The starting design is a 115-residue nanobody that sits against a largely helical face of its target, a nuclear transport factor 2 family protein from Paludibacterium sp.

Target sequence: MARQINGAVKVARAYFEAMANKDVAGVLALAAEQVTCDSPAGSLSGVQAYRGFHEGFARMLEKLTLQALFGDEERAVIVYRADTLPVKGGYVTEHLTVRAGKIVADQFIYDAAPYAAYLAALPQR

Starting nanobody: QVQLVESGGGLVQAGGSLRLSCAASGFYPYWSQVAWYRQAPGKEREWVAAIIYFNGNTKYADSVKGRFTISRDNAKNTVYLQMNSLKPEDTAVYYCYVRLADEYWGQGTQVTVSA

Here is the predicted structure of the unmutated complex.
Amino acid sequence: MARQINGAVKVARAYFEAMANKDVAGVLALAAEQVTCDSPAGSLSGVQAYRGFHEGFARMLEKLTLQALFGDEERAVIVYRADTLPVKGGYVTEHLTVRAGKIVADQFIYDAAPYAAYLAALPQR
Amino acid sequence: QVQLVESGGGLVQAGGSLRLSCAASGFYPYWSQVAWYRQAPGKEREWVAAIIYFNGNTKYADSVKGRFTISRDNAKNTVYLQMNSLKPEDTAVYYCYVRLADEYWGQGTQVTVSA
């Protein structure tokens, strides 16, 4: 497919808007079947695992606030703050790699400790 | 939408082993705490084991520690309970439980341990 100037930036903007609106189907439409996702908590592979990641995030999400978006035709970096059930105003950075208009790799950079602490503190029933 | 399906229960002699599975559909449990509970006839439901799905951290009830192991398979959206050295007092219906913002319970799978 033909390259576009700042093509990954266009994909990243659509991705962020979908994620901010809890539109998981819209996120997945921008992802390749074999998308990889790396994060402080580990790695995921494939669009089904990526869907689950975003479904869980959407359930916890209250608001996203975009801070910065940079990139070129193949890569984009999004910096934003996330208000979620466990963490208010946490910084998140995503480094996206885009091929043929689809996200093939998504590297999350965020502090996972408060999410793990929240889940560990849930009452036993 | 969200469904939890337990499997792997059955009848086993004391000292035997079983592996229970909890398969999630309708979402991938990455952001979840997943747990097993059990309930014997006439008794209160009791917690057995838990795992924080994304980092694999585990916790066990004292009564099963050293005999049971909870684990996950990210590729299959599945959590397992490996039950070794089974005792008649482990006889119960075992339930999968998933917690994120909401709670979800499976329908349960019967484990019967004969003397």
């Amino acid at each position: 497919m033909a390259r576009q100037i700042n093509g990954a930036v266009k994909v990243a903007r659509a991705y962020f808007e979908a994620m901010a609106n809890k539109d998981v189907a819209g996120v997945l439409a921008l992802a390749a079947e074999q998308v990889t996702c790396d994060s402080p908590a580990g790695s995921l592979s494939g669009v089904q695992a990526y869907r689950g990641f975003h479904e869980g995030f959407a359930r916890m999400l209250e608001k996203l606030t975009l801070q910065a978006l940079f990139g070129d035709e193949e890569r984009a970096v999004i910096v934003y703050r996330a208000d979620t059930l466990p963490v208010k105003g946490g910084y998140v950075t995503e480094h996206l790699t885009v091929r043929a208009g689809k996200i093939v790799a998504d590297q999350f950079i965020y502090d996972a400790a408060p999410y793990a602490a929240y889940l560990a503190a849930l009452p036993q029933r | 939408q969200v469904q939890l399906v337990e499997s792997g229960g059955g009848l086993v002699q004391a000292g035997g082993s079983l592996r229970l599975s909890c398969a999630a559909s309708g979402f991938y449990p990455y952001w979840s705490q997943v747990a097993w509970y059990r309930q014997a006839p006439g008794k209160e439901r009791e917690w057995v084991a838990a795992i924080i799905y994304f980092n694999g951290n585990t916790k066990y009830a004292d009564s099963v520690k050293g005999r049971f192991t909870i684990s996950r398979d990210n590729a299959k959206n599945t959590v397992y309970l490996q039950m070794n050295s089974l005792k008649p007092e482990d006889t119960a219906v075992y339930y999968c439980y998933v917690r994120l913002a909401d709670e979800y319970w499976g329908q349960g799978t019967q484990v019967t341990v004969s003397a």

Residues are numbered sequentially along each chain, not by an antibody scheme. The binder's CDR1 lays Tyr28, Tyr30 and Trp31 on the surface around target Phe53. CDR2 covers the helix bearing target Leu119, while CDR3 and the framework meet the target's C-terminal tail. All structures and binding effects here are computed, not measured. Each step mutates the template, meaning the best design so far.

Binder Ser32 only grazes target Leu119. Is predicted binding lower or higher after S32A? Lower, so serine stays. The variant cannot be placed reliably on the target, and the faint original contact does little to explain the loss.

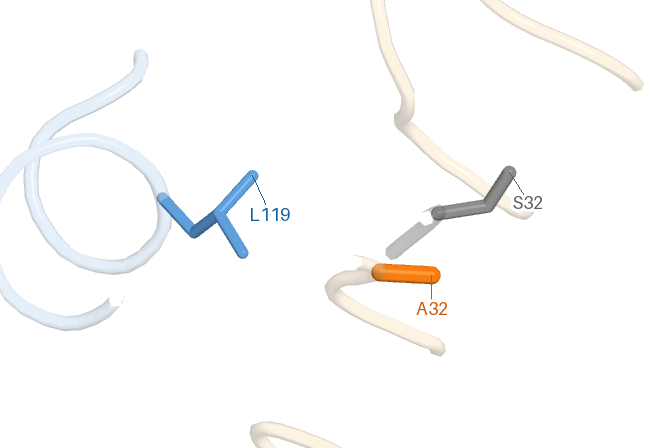
S32A beside target Leu119, with the old side chain in gray, the new one in orange and the target in blue. The close-ups each come from a single predicted structure, whose polar contacts are dashed; the text follows the consensus of the predictions, so the two can differ.

Binder Ile52 rests on target Leu119 and Ala120. Is the I52F variant predicted to bind more tightly than the template? No; it comes out weaker and is dropped. No dependable bound structure emerges, but a phenyl ring may be too bulky this close to the helix.

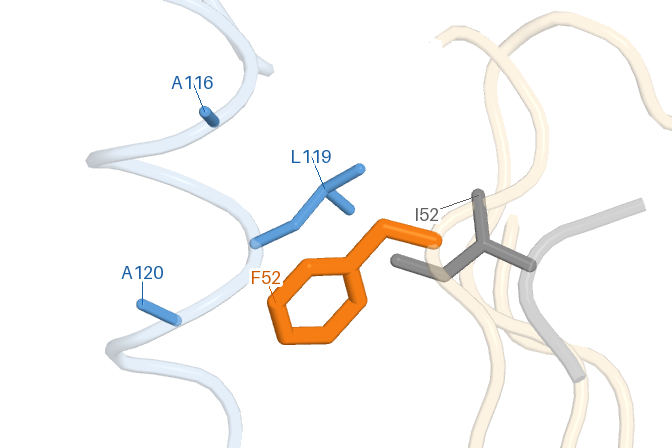
I52F with target Ala116, Leu119 and Ala120.

Gly26, in the binder's CDR1, has no lasting contact with the target. Where does G26A stand against the template in predicted binding? About level, and the template is unchanged. The alanine brushes target Glu55, and binder Tyr104 gains a hydrogen bond to target Arg59, with no evident net benefit.

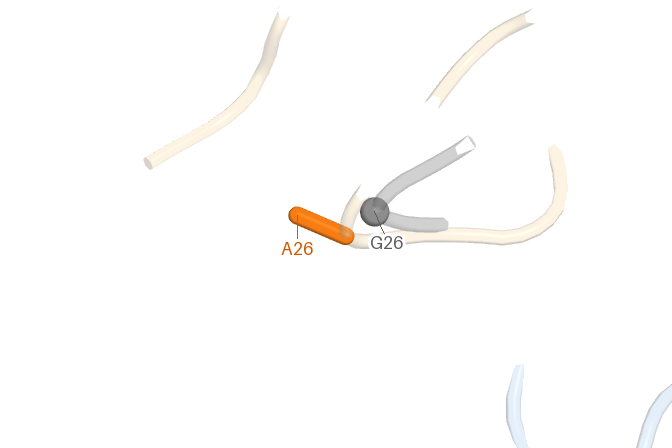
G26A, with no target residue close enough to draw.

Binder Tyr28 lies against target Leu44 and Gly52. What is the expected consequence of Y28R? Reduced binding, so it is not kept. The new contacts are uncertain. A glycine leaves the helix backbone exposed, and a flat ring probably covers that surface better than a flexible, charged chain.

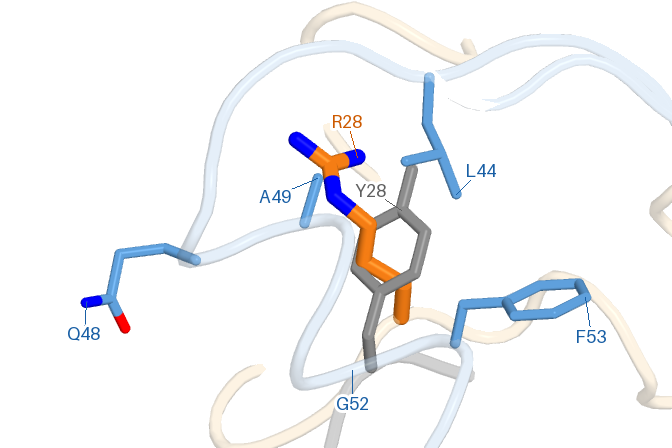
Y28R with target Leu44, Gln48, Ala49, Gly52 and Phe53.

In CDR3, binder Arg99 leans on target Leu122 but lies near the like charge of target Arg125. Does R99M lower or raise computed binding? It lowers it, and arginine stays. With no trustworthy placement for the variant, the cause is unclear, but arginine seems to contribute more than any repulsion costs.

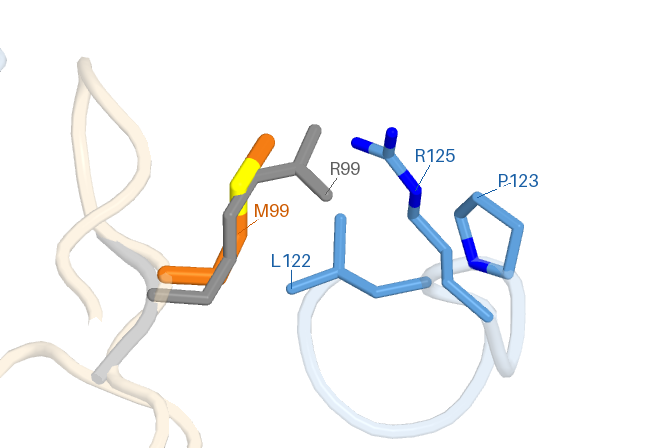
R99M with target Leu122, Pro123 and Arg125.

Y28T/N55L replaces both the binder's ring over target Leu44 and Gly52 and a CDR2 asparagine that skims target Ala116. Is this variant expected to bind more tightly? No; it is far weaker in the prediction, and both mutations are dropped. Its position on the target is unresolved. Losing the ring is a plausible cause, though the two effects cannot be separated.

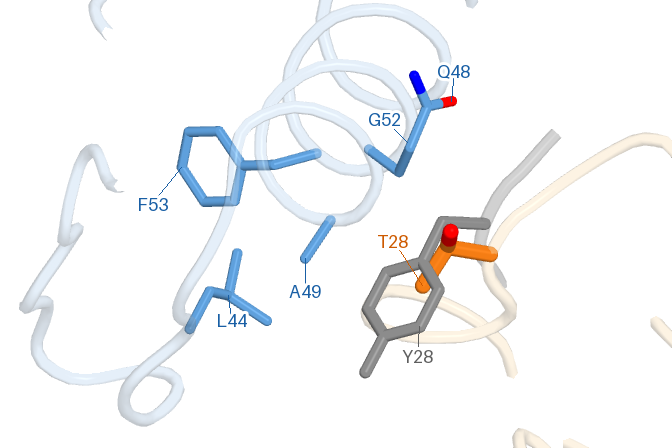
Y28T with target Leu44, Gln48, Ala49, Gly52 and Phe53.

Ala101, in the binder's CDR3, just reaches target Arg59. Where does A101V stand in modelled binding? Ahead, and it becomes the template. Valine settles against target Met60 and Leu85, suggesting that its extra methyl groups reach a hydrophobic patch that alanine misses. Elsewhere, binder Trp105 gains contact with target Arg125, while binder Tyr37 and Trp47 lose their hydrogen bonds to target Gln124.

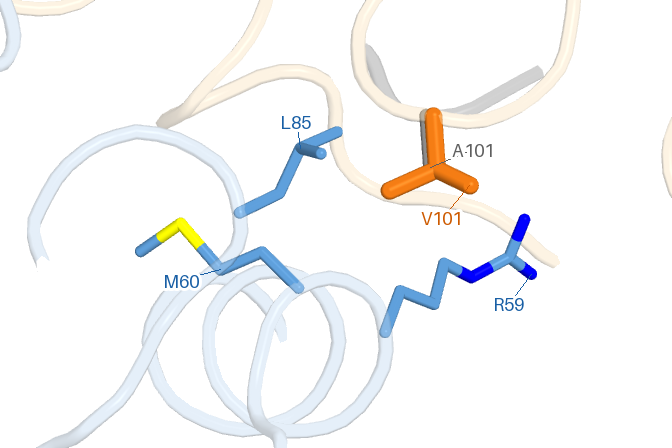
A101V with target Arg59, Met60 and Leu85.

With Val101 in place, binder Ile52 still sits on target Leu119 and Ala120. What does I52F do in this setting? It greatly reduces predicted binding and is discarded. Again no reliable complex results, which fits the idea that the ring crowds a site suited to a compact side chain.

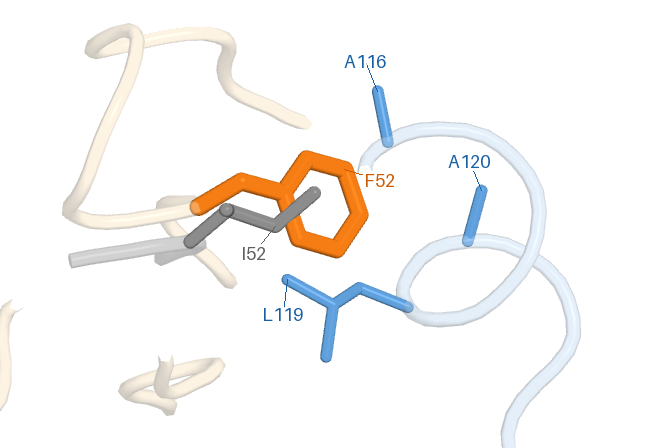
I52F in the Val101 template, with target Ala116, Leu119 and Ala120.

In the current template, binder Gly26 lightly touches target Arg59, and binder Gln33 hydrogen-bonds to the backbone of target Leu119. Is predicted binding lower or higher after G26N/Q33R? Higher, and both mutations are carried forward. Arg33 hydrogen-bonds to the backbone of target Leu119, Leu122 and Pro123 and lies along both leucines, while binder Ile52 gains contact with target Ala116. Arginine's long reach and positive charge suit the free carbonyls at the end of a helix. Asn26 makes no persistent contact, so Arg33 looks the likelier contributor, but neither mutation is tested alone.

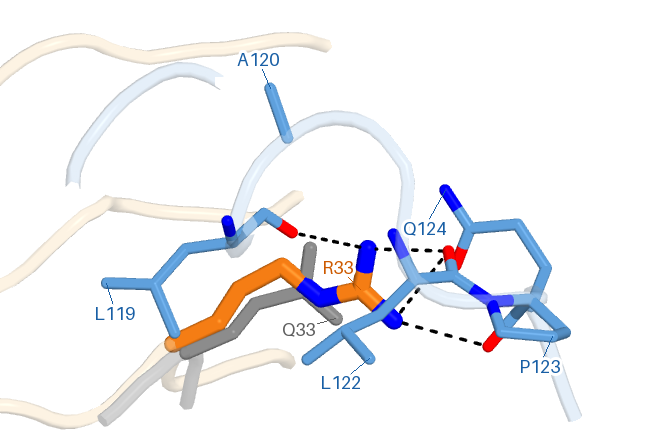
Q33R with target Leu119, Ala120, Leu122, Pro123 and Gln124.

Tyr53, in the binder's CDR2, has no stable contact with the target. Is the Y53G variant computed to bind more tightly? No; it is weaker, and tyrosine stays. The glycine grazes target Ala41 and Leu119, and binder Asn55 meets target Ala116. However, binder Trp31 loses target Tyr110 and Tyr115, and binder Phe54 loses target Ala41. The tyrosine probably helps hold these neighbouring rings in position.

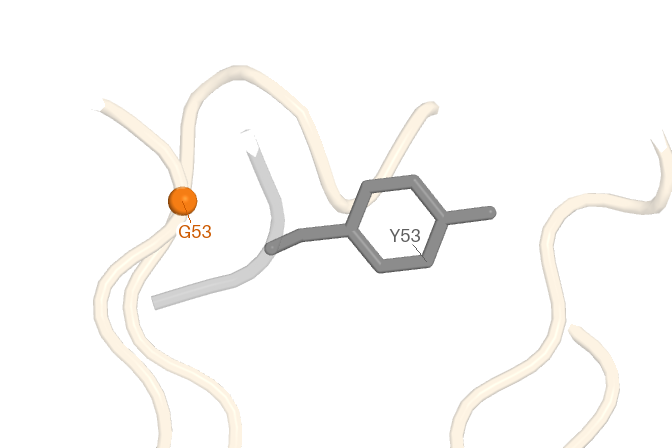
Y53G, with no target residue near enough to show.

Binder Ser32 still makes only glancing contact with target Leu119. Where does S32N stand in expected binding? Level with the template, which keeps serine. Asparagine touches the same leucine just as lightly. Since alanine fared worse in an earlier template, a small polar side chain may be useful here, perhaps for the shape of the loop.

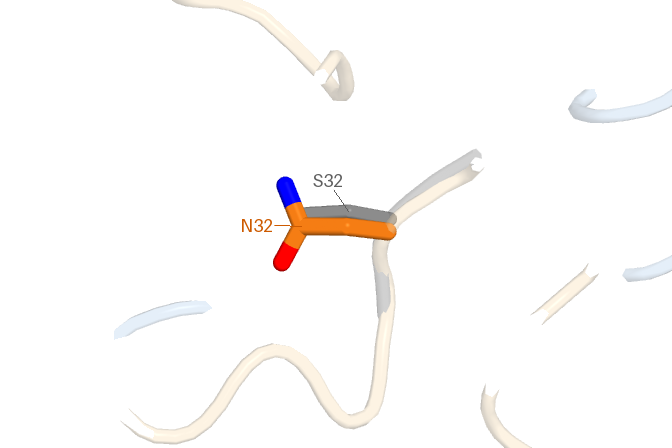
S32N, with no target residue within drawing distance.

Binder Ile52 now nestles against target Ala116, Leu119 and Ala120. What is the predicted consequence of I52T? Sharply reduced binding, so isoleucine remains. Threonine keeps only Leu119. Binder Leu100 gains contact with target Arg59, but binder Trp31, Arg33 and Trp105 lose their packing against target Tyr110, Leu119 and Arg125, respectively. Threonine seems too small and polar for this patch, just as phenylalanine seems too large.

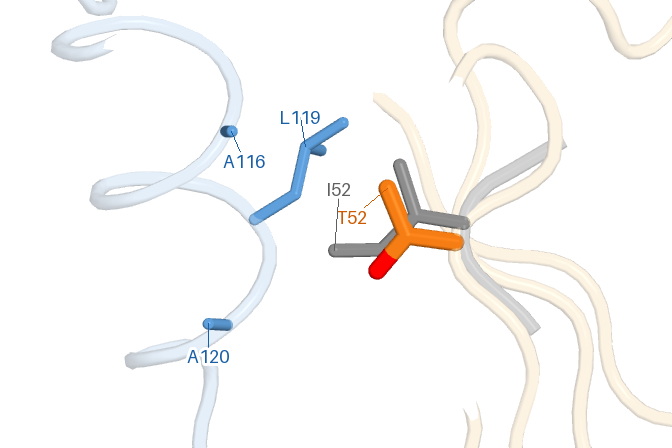
I52T with target Ala116, Leu119 and Ala120.

Binder Arg99 continues to rest on target Leu122. Is modelled binding lower or higher after R99Y? Lower, and the template stands. Tyrosine preserves the leucine contact, but binder Tyr97 and Trp105 both lose their packing against target Arg125. Touching Leu122 is apparently not enough, and the ring may disturb how the target's tail lies.

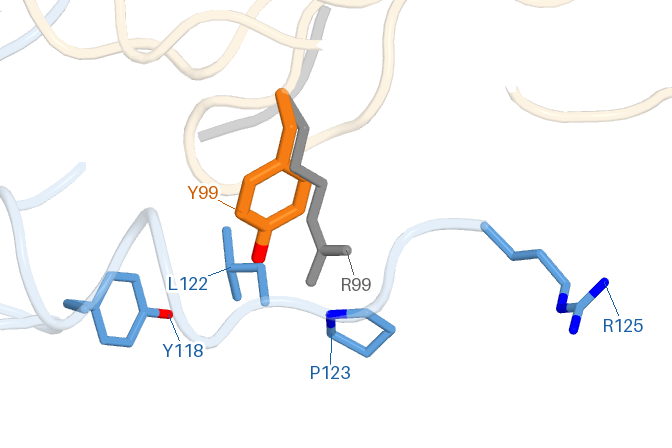
R99Y with target Tyr118, Leu122, Pro123 and Arg125.

R99G removes that same binder side chain from beside target Leu122. Is this variant predicted to bind more tightly? No; it is much weaker and is set aside. Glycine has no lasting target contact, binder Arg33 loses its packing against target Leu119, and binder Ile52 parts from target Ala116. Taken with the methionine and tyrosine results, this suggests that both arginine's long stem and its charged tip matter.

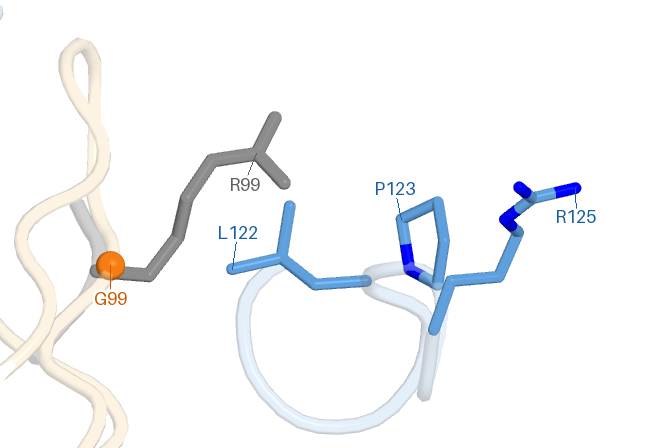
R99G with target Leu122, Pro123 and Arg125.

Binder Tyr30 lies on target Leu44 and Phe53 and, in this template, hydrogen-bonds to target Ser39. Where does Y30S stand in computed binding? Far behind, so tyrosine is retained. Serine only skims Phe53, and binder Ile52 loses target Ala116. Although serine also has a hydroxyl, it is probably too short to reach Ser39 or cover the hydrophobic surface.

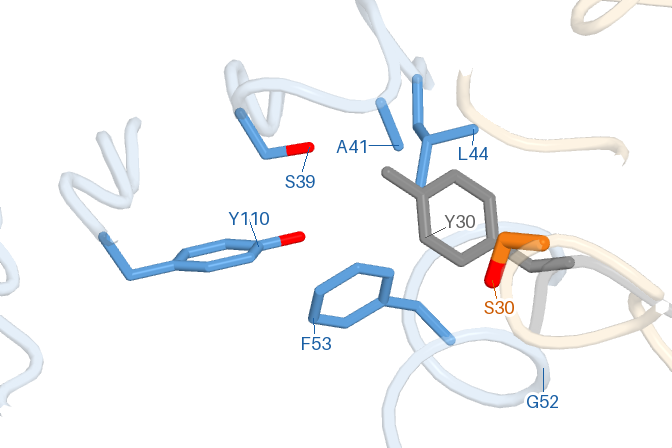
Y30S with nearby target residues, including Ser39, Leu44 and Phe53.

Binder Tyr28 now sits against target Gln48 and Gly52. What is the expected effect of Y28F? Enhanced binding, and the variant becomes the template. The ring lies along target Arg51, Gly52 and Glu55, and binder Asn74 gains contact with target Leu44. Binder Tyr30 loses its hydrogen bond to target Ser39, and binder Ile52 its contact with target Ala116. Without the hydroxyl, the ring may be freer to settle over the glycine, between the stems of the long side chains flanking it.

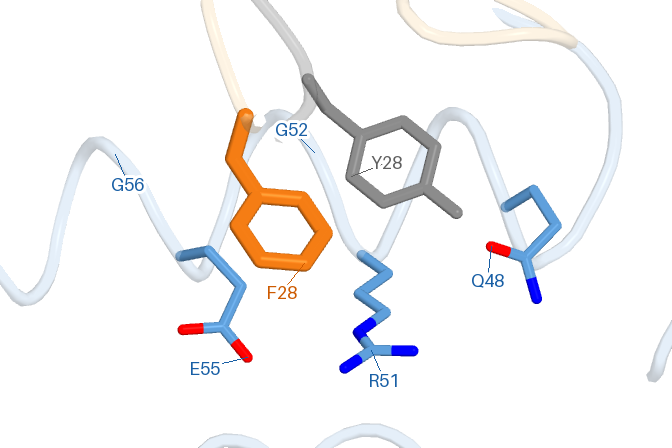
Y28F with target Gln48, Arg51, Gly52, Glu55 and Gly56.

The best design overall is G26N/Y28F/Q33R/A101V. It is predicted to bind far better than the starting nanobody, and its interface is modelled with confidence.

Final sequence: QVQLVESGGGLVQAGGSLRLSCAASNFFPYWSRVAWYRQAPGKEREWVAAIIYFNGNTKYADSVKGRFTISRDNAKNTVYLQMNSLKPEDTAVYYCYVRLVDEYWGQGTQVTVSA

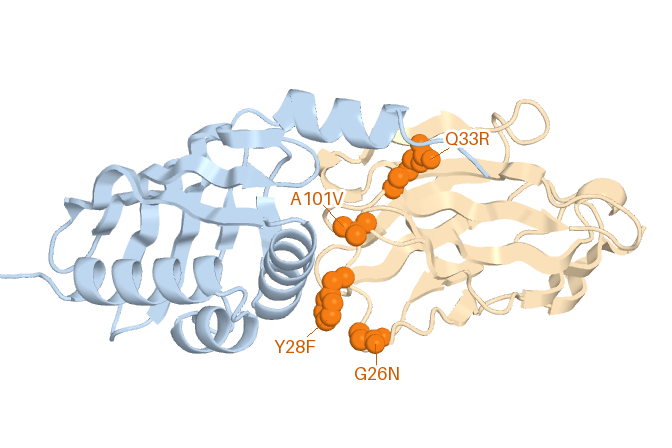
The whole final complex, with the target in pale blue, the binder in pale orange and the side chains that differ from the start as orange spheres.

Against this target, the predictions favor aromatic side chains in the binder's CDR1: Phe28 over target Gly52, Tyr30 on target Leu44 and Phe53, and Trp31 among target Phe53, Phe57, Met60, Tyr110 and Tyr115. They also favor closely fitting hydrophobic groups, with binder Ile52 and Phe54 around target Leu119, and binder Leu100 and Val101 on target Met60. The case for Trp31, Phe54 and Leu100 rests on modelled contacts alone, since none is mutated.

At the target's tail, the favored design has binder Arg33, introduced together with Asn26, bonding to exposed backbone, and binder Arg99 against target Leu122. Binder Glu103 forms a salt bridge with target Arg125, around which binder Tyr37, Tyr97 and Trp105 gather.

The predictions disfavor arginine at binder position 28, serine at 30, alanine at 32, and either a bulky ring or a small polar group at 52. They also argue against replacing binder Arg99 merely because a like charge is near, or stripping away binder Tyr53 merely because it makes no steady contact of its own.